The binder covered a surface of a Spirochaetota acylphosphatase made up chiefly of one helix, the glycine-rich loop leading into it and the protein's C-terminal segment. All structures and all changes in binding described here were computed, and none was measured.

Target sequence: MKAFHALIKGEVQGVGFRMSAVIRAERLGLKGWVRNTEDGDVEVWAEGDPQALEQFYSWLQVGPAAARVDRVLKTDEIPKGNYIRFSVSF

Starting binder sequence: EREREREREREREERKRELKEELFELLIKIGLKVYRRYSKHLPEGDVEKIFAKHAAKFDRMLDRIEKL

A model of the two together, with the target as the first chain:
Amino acid sequence: MKAFHALIKGEVQGVGFRMSAVIRAERLGLKGWVRNTEDGDVEVWAEGDPQALEQFYSWLQVGPAAARVDRVLKTDEIPKGNYIRFSVSF
Amino acid sequence: EREREREREREREERKRELKEELFELLIKIGLKVYRRYSKHLPEGDVEKIFAKHAAKFDRMLDRIEKL
Repeated sequence: MKAFHALIKGEVQGVGFRMSAVIRAERLGLKGWVRNTEDGDVEVWAEGDPQALEQFYSWLQVGPAAARVDRVLKTDEIPKGNYIRFSVSF
Repeated sequence: EREREREREREREERKRELKEELFELLIKIGLKVYRRYSKHLPEGDVEKIFAKHAAKFDRMLDRIEKL
């Protein structure tokens, strides 16, 4: 099990990013959270299978159809192991 | 007396936040339920196209709730 933190920059708020991320992560069996930041970004914490994390990361670089993703700042992290689902956070 | 008032104010603010979180989670559950229903009948790519329009609206509704 691995984890990453990501900050997604672009036109990414108000476009269905958080809902789409939850759905995608659930299909991939990932745990963690997604939220909107005050700076206009989307922030993600994801834990799970390394292959699923790579697929999720690839998707984050694109996002839902209405999004324009300019950059994804990913940092590898040590999994916390205490998430039971992938959810929207505040 | 002033400390009790500040304590009550903190409790009201905490309760407001809890209600916002509950409403937020409810909207997410509804969105996921709708998505899963379409997924039973359509290929994933088609569902994502249909869902994208609704997801953006849900996302903006969530943003408005967060600002309360």

The 68-residue binder laid two helices across this surface. Its first helix met target Met19, Val22, Ile23, Glu26 and Arg27, along with C-terminal Val88 and Phe90. Its second ran from target Arg24 and Arg27 toward the Gly14–Gly16 loop and Arg18. Each variant carried one or two swaps in the binder and was compared with the reference, the best design up to that point.

The first variant, p.Phe51Tyr, altered a second-helix ring that rested against target Met19 and Ile23. The swap was predicted to enhance binding. Tyr51 touched the same two residues, so the contacts did not explain the gain, although a hydroxyl may have suited a partly exposed site. The variant became the reference.

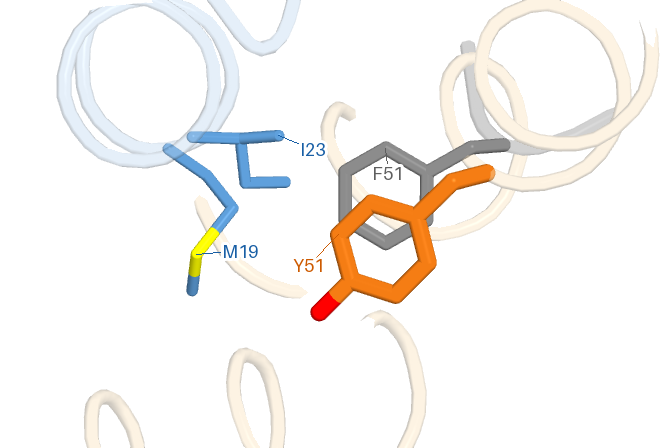
The p.Phe51Tyr swap is shown with the old side chain in gray, the new one in orange, and target Met19 and Ile23 in blue. Throughout, dashed lines are the polar contacts of just the one model drawn; only those that persist from model to model count as bonds in the text.

The swap p.Phe58Lys replaced a second-helix residue that had touched target Met19 in the starting design but had no consistent partner in the reference. This variant was expected to fall far short of the reference in binding. It could not be placed reliably on the target and was discarded. A charge beside a hydrophobic patch, or loss of the ring's support for the binder's fold, may have been responsible.

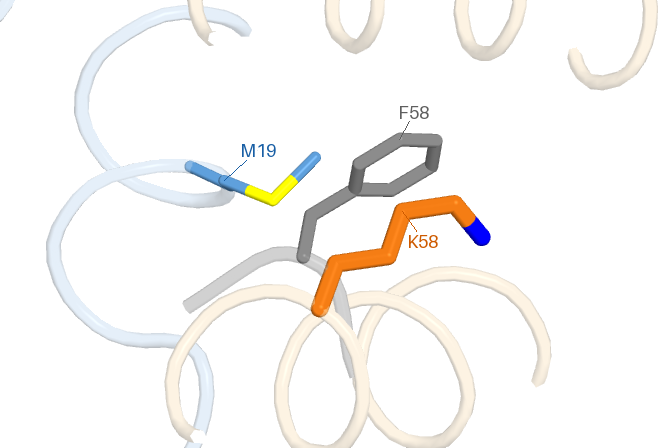
The p.Phe58Lys swap is shown beside target Met19.

Next, p.Leu32Asp was paired with p.Ala56Ile. Binder Leu32, in the first helix, had lain against target Val22 and Ile23, and binder Ala56, in the second, against target Val15. Predicted affinity went down, and the pair was not kept. The binding arrangement was too uncertain to assign contacts. Burying a carboxylate against nonpolar side chains was a plausible cost, but this variant did not separate the two swaps.

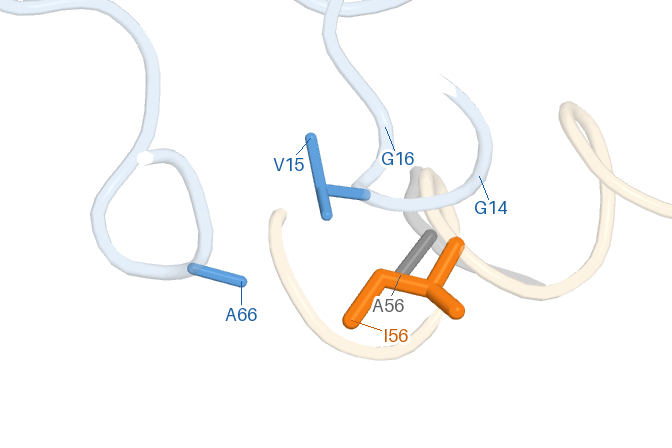
The p.Ala56Ile swap is shown with target Gly14, Val15, Gly16 and Ala66.

The swaps p.Arg60Asp and p.Asp63Asn both fell in the second helix. Binder Arg60 had touched target Gly14, while binder Asp63 had formed a salt bridge with target Arg18 and a hydrogen bond with target Asn36. Modelled binding dropped, and the reference stood. No dependable complex emerged. Neutralizing a partner of Arg18 could have hurt, as could placing an acid near the loop's backbone carbonyls.

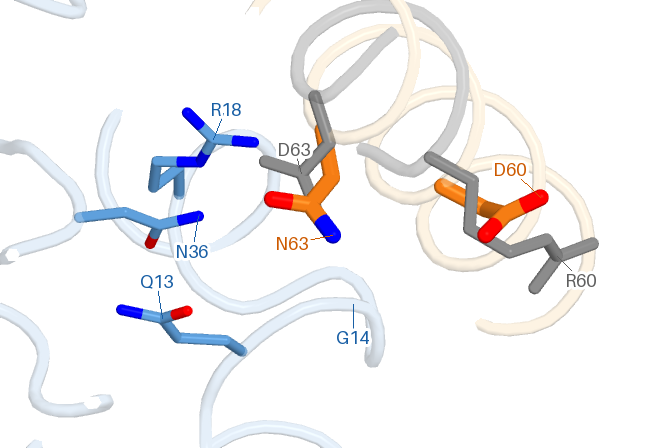
The p.Arg60Asp and p.Asp63Asn swaps are shown with target Gln13, Gly14, Arg18 and Asn36.

In p.Leu62Met, the residue replaced was a second-helix leucine that leaned on target Arg18. The prediction was of essentially no effect on binding. Met62 reached target Met19 and Val88 as well as Arg18, but its greater flexibility may have offset the wider contact. Leucine was retained.

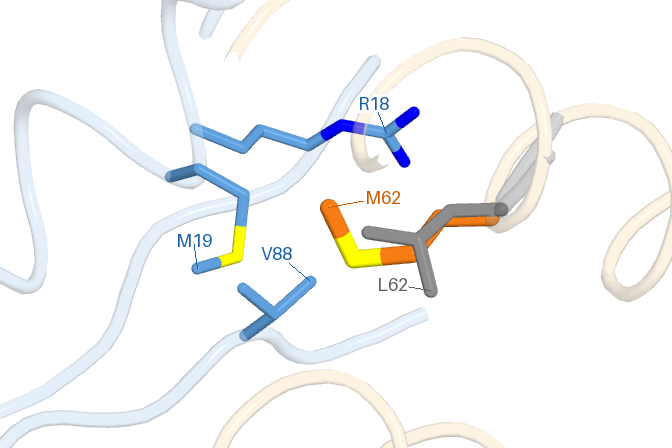
The p.Leu62Met swap is shown with target Arg18, Met19 and Val88.

Another variant combined p.Phe24Gln with p.Ala56Ile. Binder Phe24, in the first helix, had sat against target Val88 and Phe90, and binder Ala56 against target Val15. The variant was expected to surpass the reference in binding, and both swaps were carried forward. The new residues kept the same partners, while binder Tyr35 gained packing against target Arg27 and binder Leu62 against target Val88. Some contacts with the glycine-rich loop were lost. Neither swap could be credited alone, but the tolerance of Ile56 here suggested that Asp32 had caused the earlier setback.

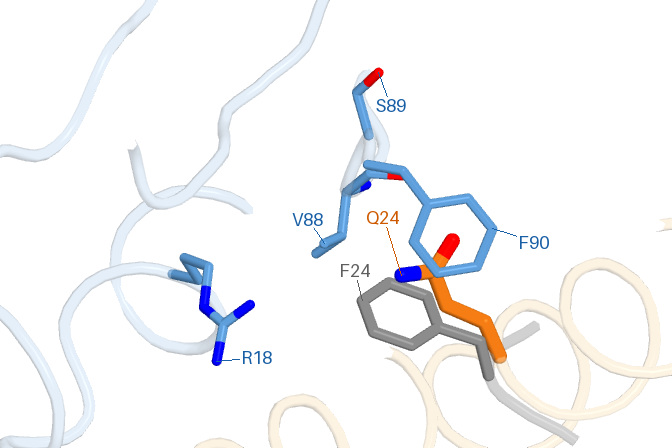
The p.Phe24Gln swap is shown with target Arg18, Val88, Ser89 and Phe90.

The swap p.Leu27Met was then tested with p.Asp63Val. Binder Leu27, in the first helix, had no lasting target contact, whereas binder Asp63 engaged target Arg18 and Asn36. Predicted affinity decreased, and the variant was set aside. Met27 reached target Met19 and Ile23, but Val63 only grazed Arg18. Losing the salt bridge and hydrogen bond probably outweighed any added packing, in keeping with the earlier variant that lacked this acid.

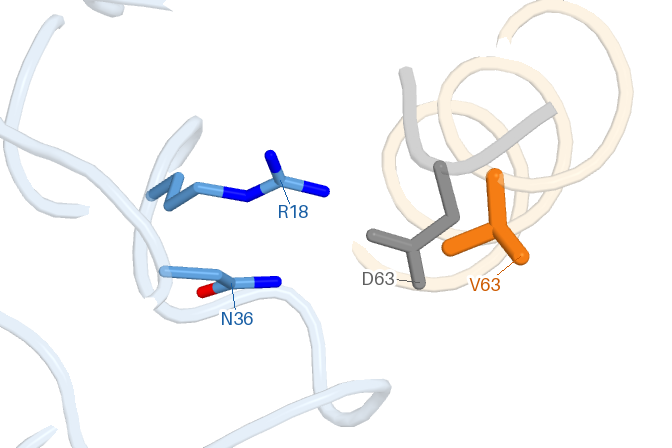
The p.Asp63Val swap is shown with target Arg18 and Asn36.

The same p.Leu27Met swap was also paired with p.Glu44Asp, at a second-helix glutamate that had lain against target Arg27 in a salt bridge. Computed binding rose sharply, and this variant became the reference. Met27 again met target Met19 and Ile23, and Asp44 bridged both target Arg24 and Arg27. As in the preceding variant, binder Lys20 reached target Phe90 and binder Gln24 hydrogen-bonded to the backbone of target Val88. Fuller hydrophobic coverage and an acid shared between arginines may both have contributed.

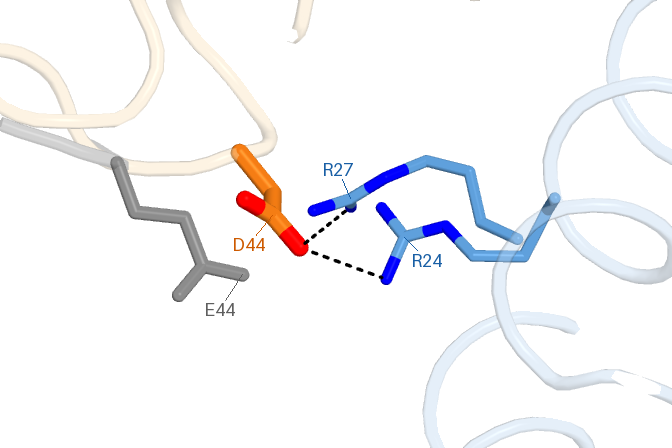
The p.Glu44Asp swap is shown with target Arg24 and Arg27, with the old binder laid onto the new pose.

The swaps p.Lys20Thr and p.Asp59Pro followed. Binder Lys20 had touched target Phe90, and binder Asp59 had nestled against target Gly16, Arg18 and Met19, with backbone hydrogen bonds and a salt bridge to Arg18. The pair was predicted to reduce binding greatly and was dropped. The binder's position could not be established. Proline was the likelier cause, since it cannot cap the exposed amides at the start of the target helix as aspartate can, and it tends to distort its own helix.

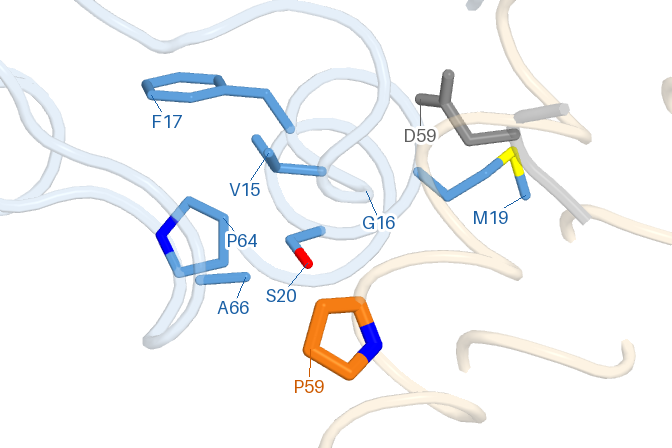
The p.Asp59Pro swap is shown near target Val15, Gly16, Phe17, Met19 and Ser20, with the variant laid onto the earlier design's pose.

The swap p.Glu13Gln changed a first-helix residue with no regular target partner. The variant was expected to roughly equal the reference in binding and was not adopted. Gln13 also stayed clear of the target, which probably made its charge unimportant.

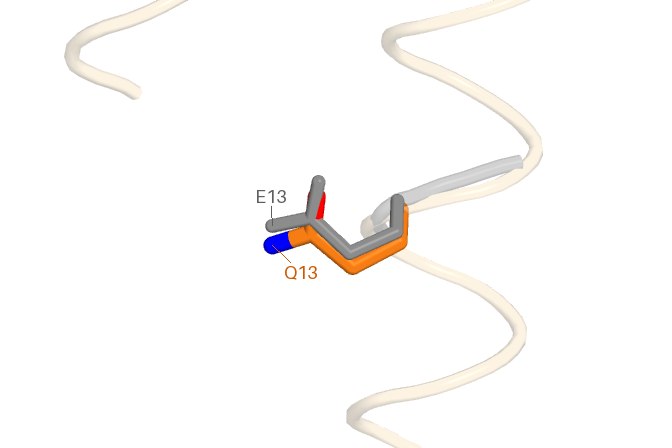
The p.Glu13Gln swap is shown with no target residue close enough to draw.

With p.Phe58Leu, the change fell on a ring that, in the current reference, again touched target Met19. Predicted affinity declined, so phenylalanine stayed. Leu58 still met Met19, but binder Gln24 lost that residue and binder Ile28 lost target Glu26. Taken with the lysine variant, this suggested that the site needed the ring's bulk or shape as well as its hydrophobicity.

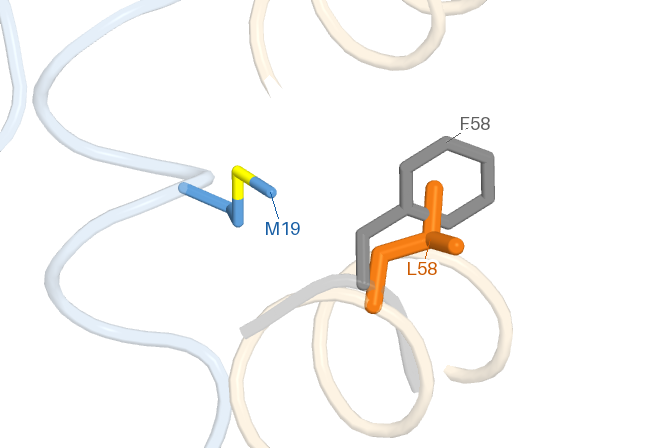
The p.Phe58Leu swap is shown beside target Met19.

Two first-helix swaps, p.Gly31Met and p.Tyr35Asp, were made together. Binder Gly31 had just brushed target Ile23, and binder Tyr35 had covered target Ile23 and Arg27. Modelled binding fell steeply, and neither was kept. Met31 contacted Ile23 and Asp35 formed a salt bridge with Arg27, but binder Asp44 lost its bridge to target Arg24, and binder Ile28 and Leu32 parted from target Glu26. Crowding at the former glycine or removal of the aromatic ring may have shifted the helices.

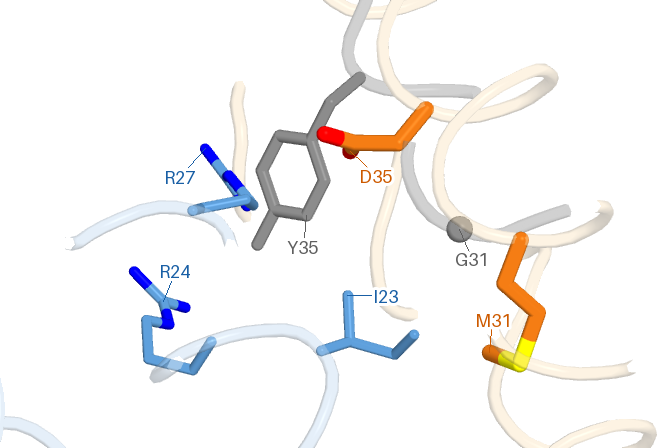
The p.Gly31Met and p.Tyr35Asp swaps are shown with target Ile23, Arg24 and Arg27.

Near the binder's C-terminus, p.Glu66Met replaced a residue lying against target Phe90. The swap was predicted to weaken binding greatly and was rejected. Met66 kept that contact, but binder Lys20, Gln24 and Met27 lost theirs with target Phe90, Met19 and Ile23, respectively, despite gains further along the first helix. The glutamate had paired with target Arg18 in the starting design, so its charge may still have helped at a distance.

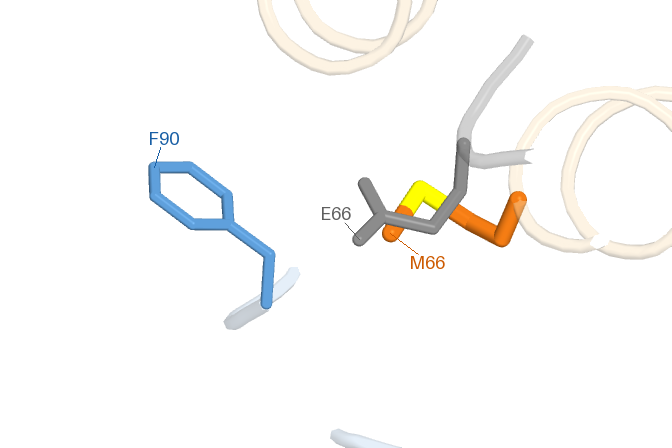
The p.Glu66Met swap is shown beside target Phe90.

The swap p.Arg17Glu reversed the charge of a first-helix residue that made no persistent target contact. The variant was expected to bind better than the reference, and it took its place. Glu17 had no steady partner either. Binder Lys20, however, gained packing and a backbone hydrogen bond with target Val88, and binder Leu23 reached target Met19, while binder Gln24 and Asp59 gave up some contacts. The benefit was presumably indirect, perhaps through less repulsion from the arginine-rich target surface.

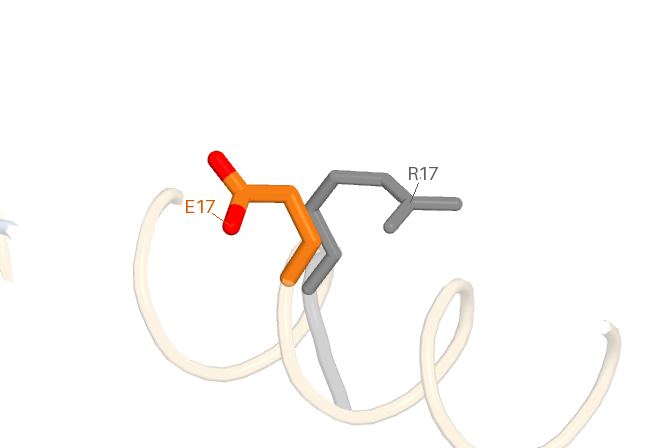
The p.Arg17Glu swap is shown with no target residue close enough to draw.

The pair p.Glu13Gln and p.Gly45Asp altered one residue in each helix, neither in regular contact with the target. Predicted affinity stayed about the same, leaving the reference in place. Gln13 remained apart, while Asp45 formed a salt bridge with target Arg24. That arginine already had binder Asp44 and Glu48 as partners, so another acid may have added little.

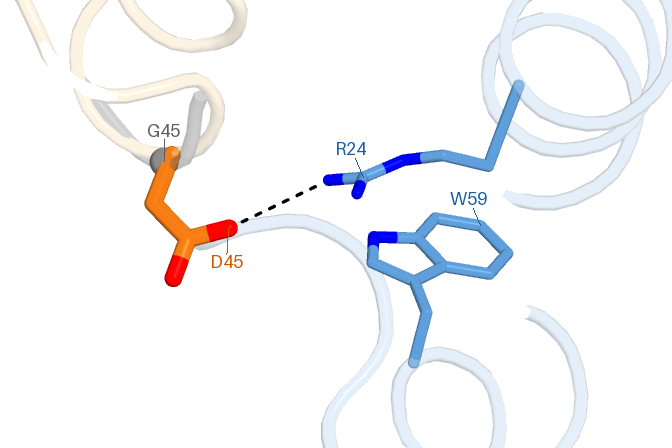
The p.Gly45Asp swap is shown with target Arg24 and Trp59.

The swap p.Glu13Gln, away from the interface, was also combined with p.Phe58Leu, at the ring adjoining target Met19. Computed binding dropped, and the variant was not retained. Leu58 still touched Met19, but binder Lys20 lost its hold on target Val88 as binder Gln24 shifted contacts. The earlier single swaps pointed to Leu58 as the likely cause.

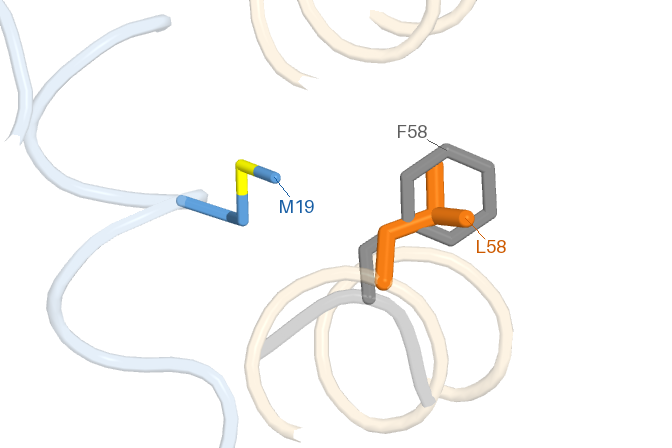
The p.Phe58Leu swap in this variant is shown beside target Met19.

The best design overall carried p.Arg17Glu, p.Phe24Gln, p.Leu27Met, p.Glu44Asp, p.Phe51Tyr and p.Ala56Ile. It was predicted to bind far better than the starting design, and its interface was modelled with confidence.

Final binder sequence: EREREREREREREERKEELKEELQELMIKIGLKVYRRYSKHLPDGDVEKIYAKHAIKFDRMLDRIEKL

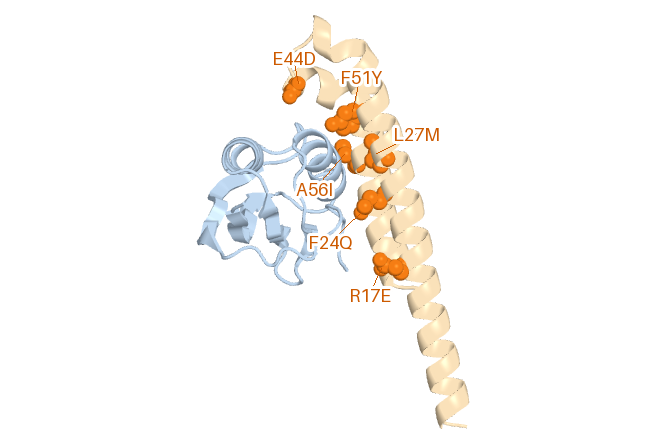
The final complex is shown with the target in pale blue, the binder in pale orange and the side chains that differ from the start as orange spheres.

Overall, the predictions favored a hydrophobic center flanked by acids. Binder Met27, Tyr35, Tyr51 and Phe58 covered the patch formed by target Met19 and Ile23, with tyrosine preferred to phenylalanine at position 51 and phenylalanine to leucine or lysine at 58. On one flank, binder Asp44 and Glu48 answered the charges of target Arg24 and Arg27. On the other, binder Asp59 and Asp63 held target Arg18, with Asp59 also bonding to nearby backbone and binder Ile56 resting on target Val15. Polar binder Lys20 and Gln24 bonded to the backbone of target Val88, and binder Leu62, Ile65 and Glu66 gathered around target Phe90. Glutamate was favored over methionine at binder position 66 and over arginine at 17.

On the less direct evidence of paired swaps, the predictions disfavored an acid at binder position 32, proline at 59, loss of the acid at 63, and bulk at 31 combined with loss of the ring at 35. They favored keeping these interactions intact over simply adding contacts, since an extra salt bridge or a longer hydrophobic side chain did not reliably improve predicted binding.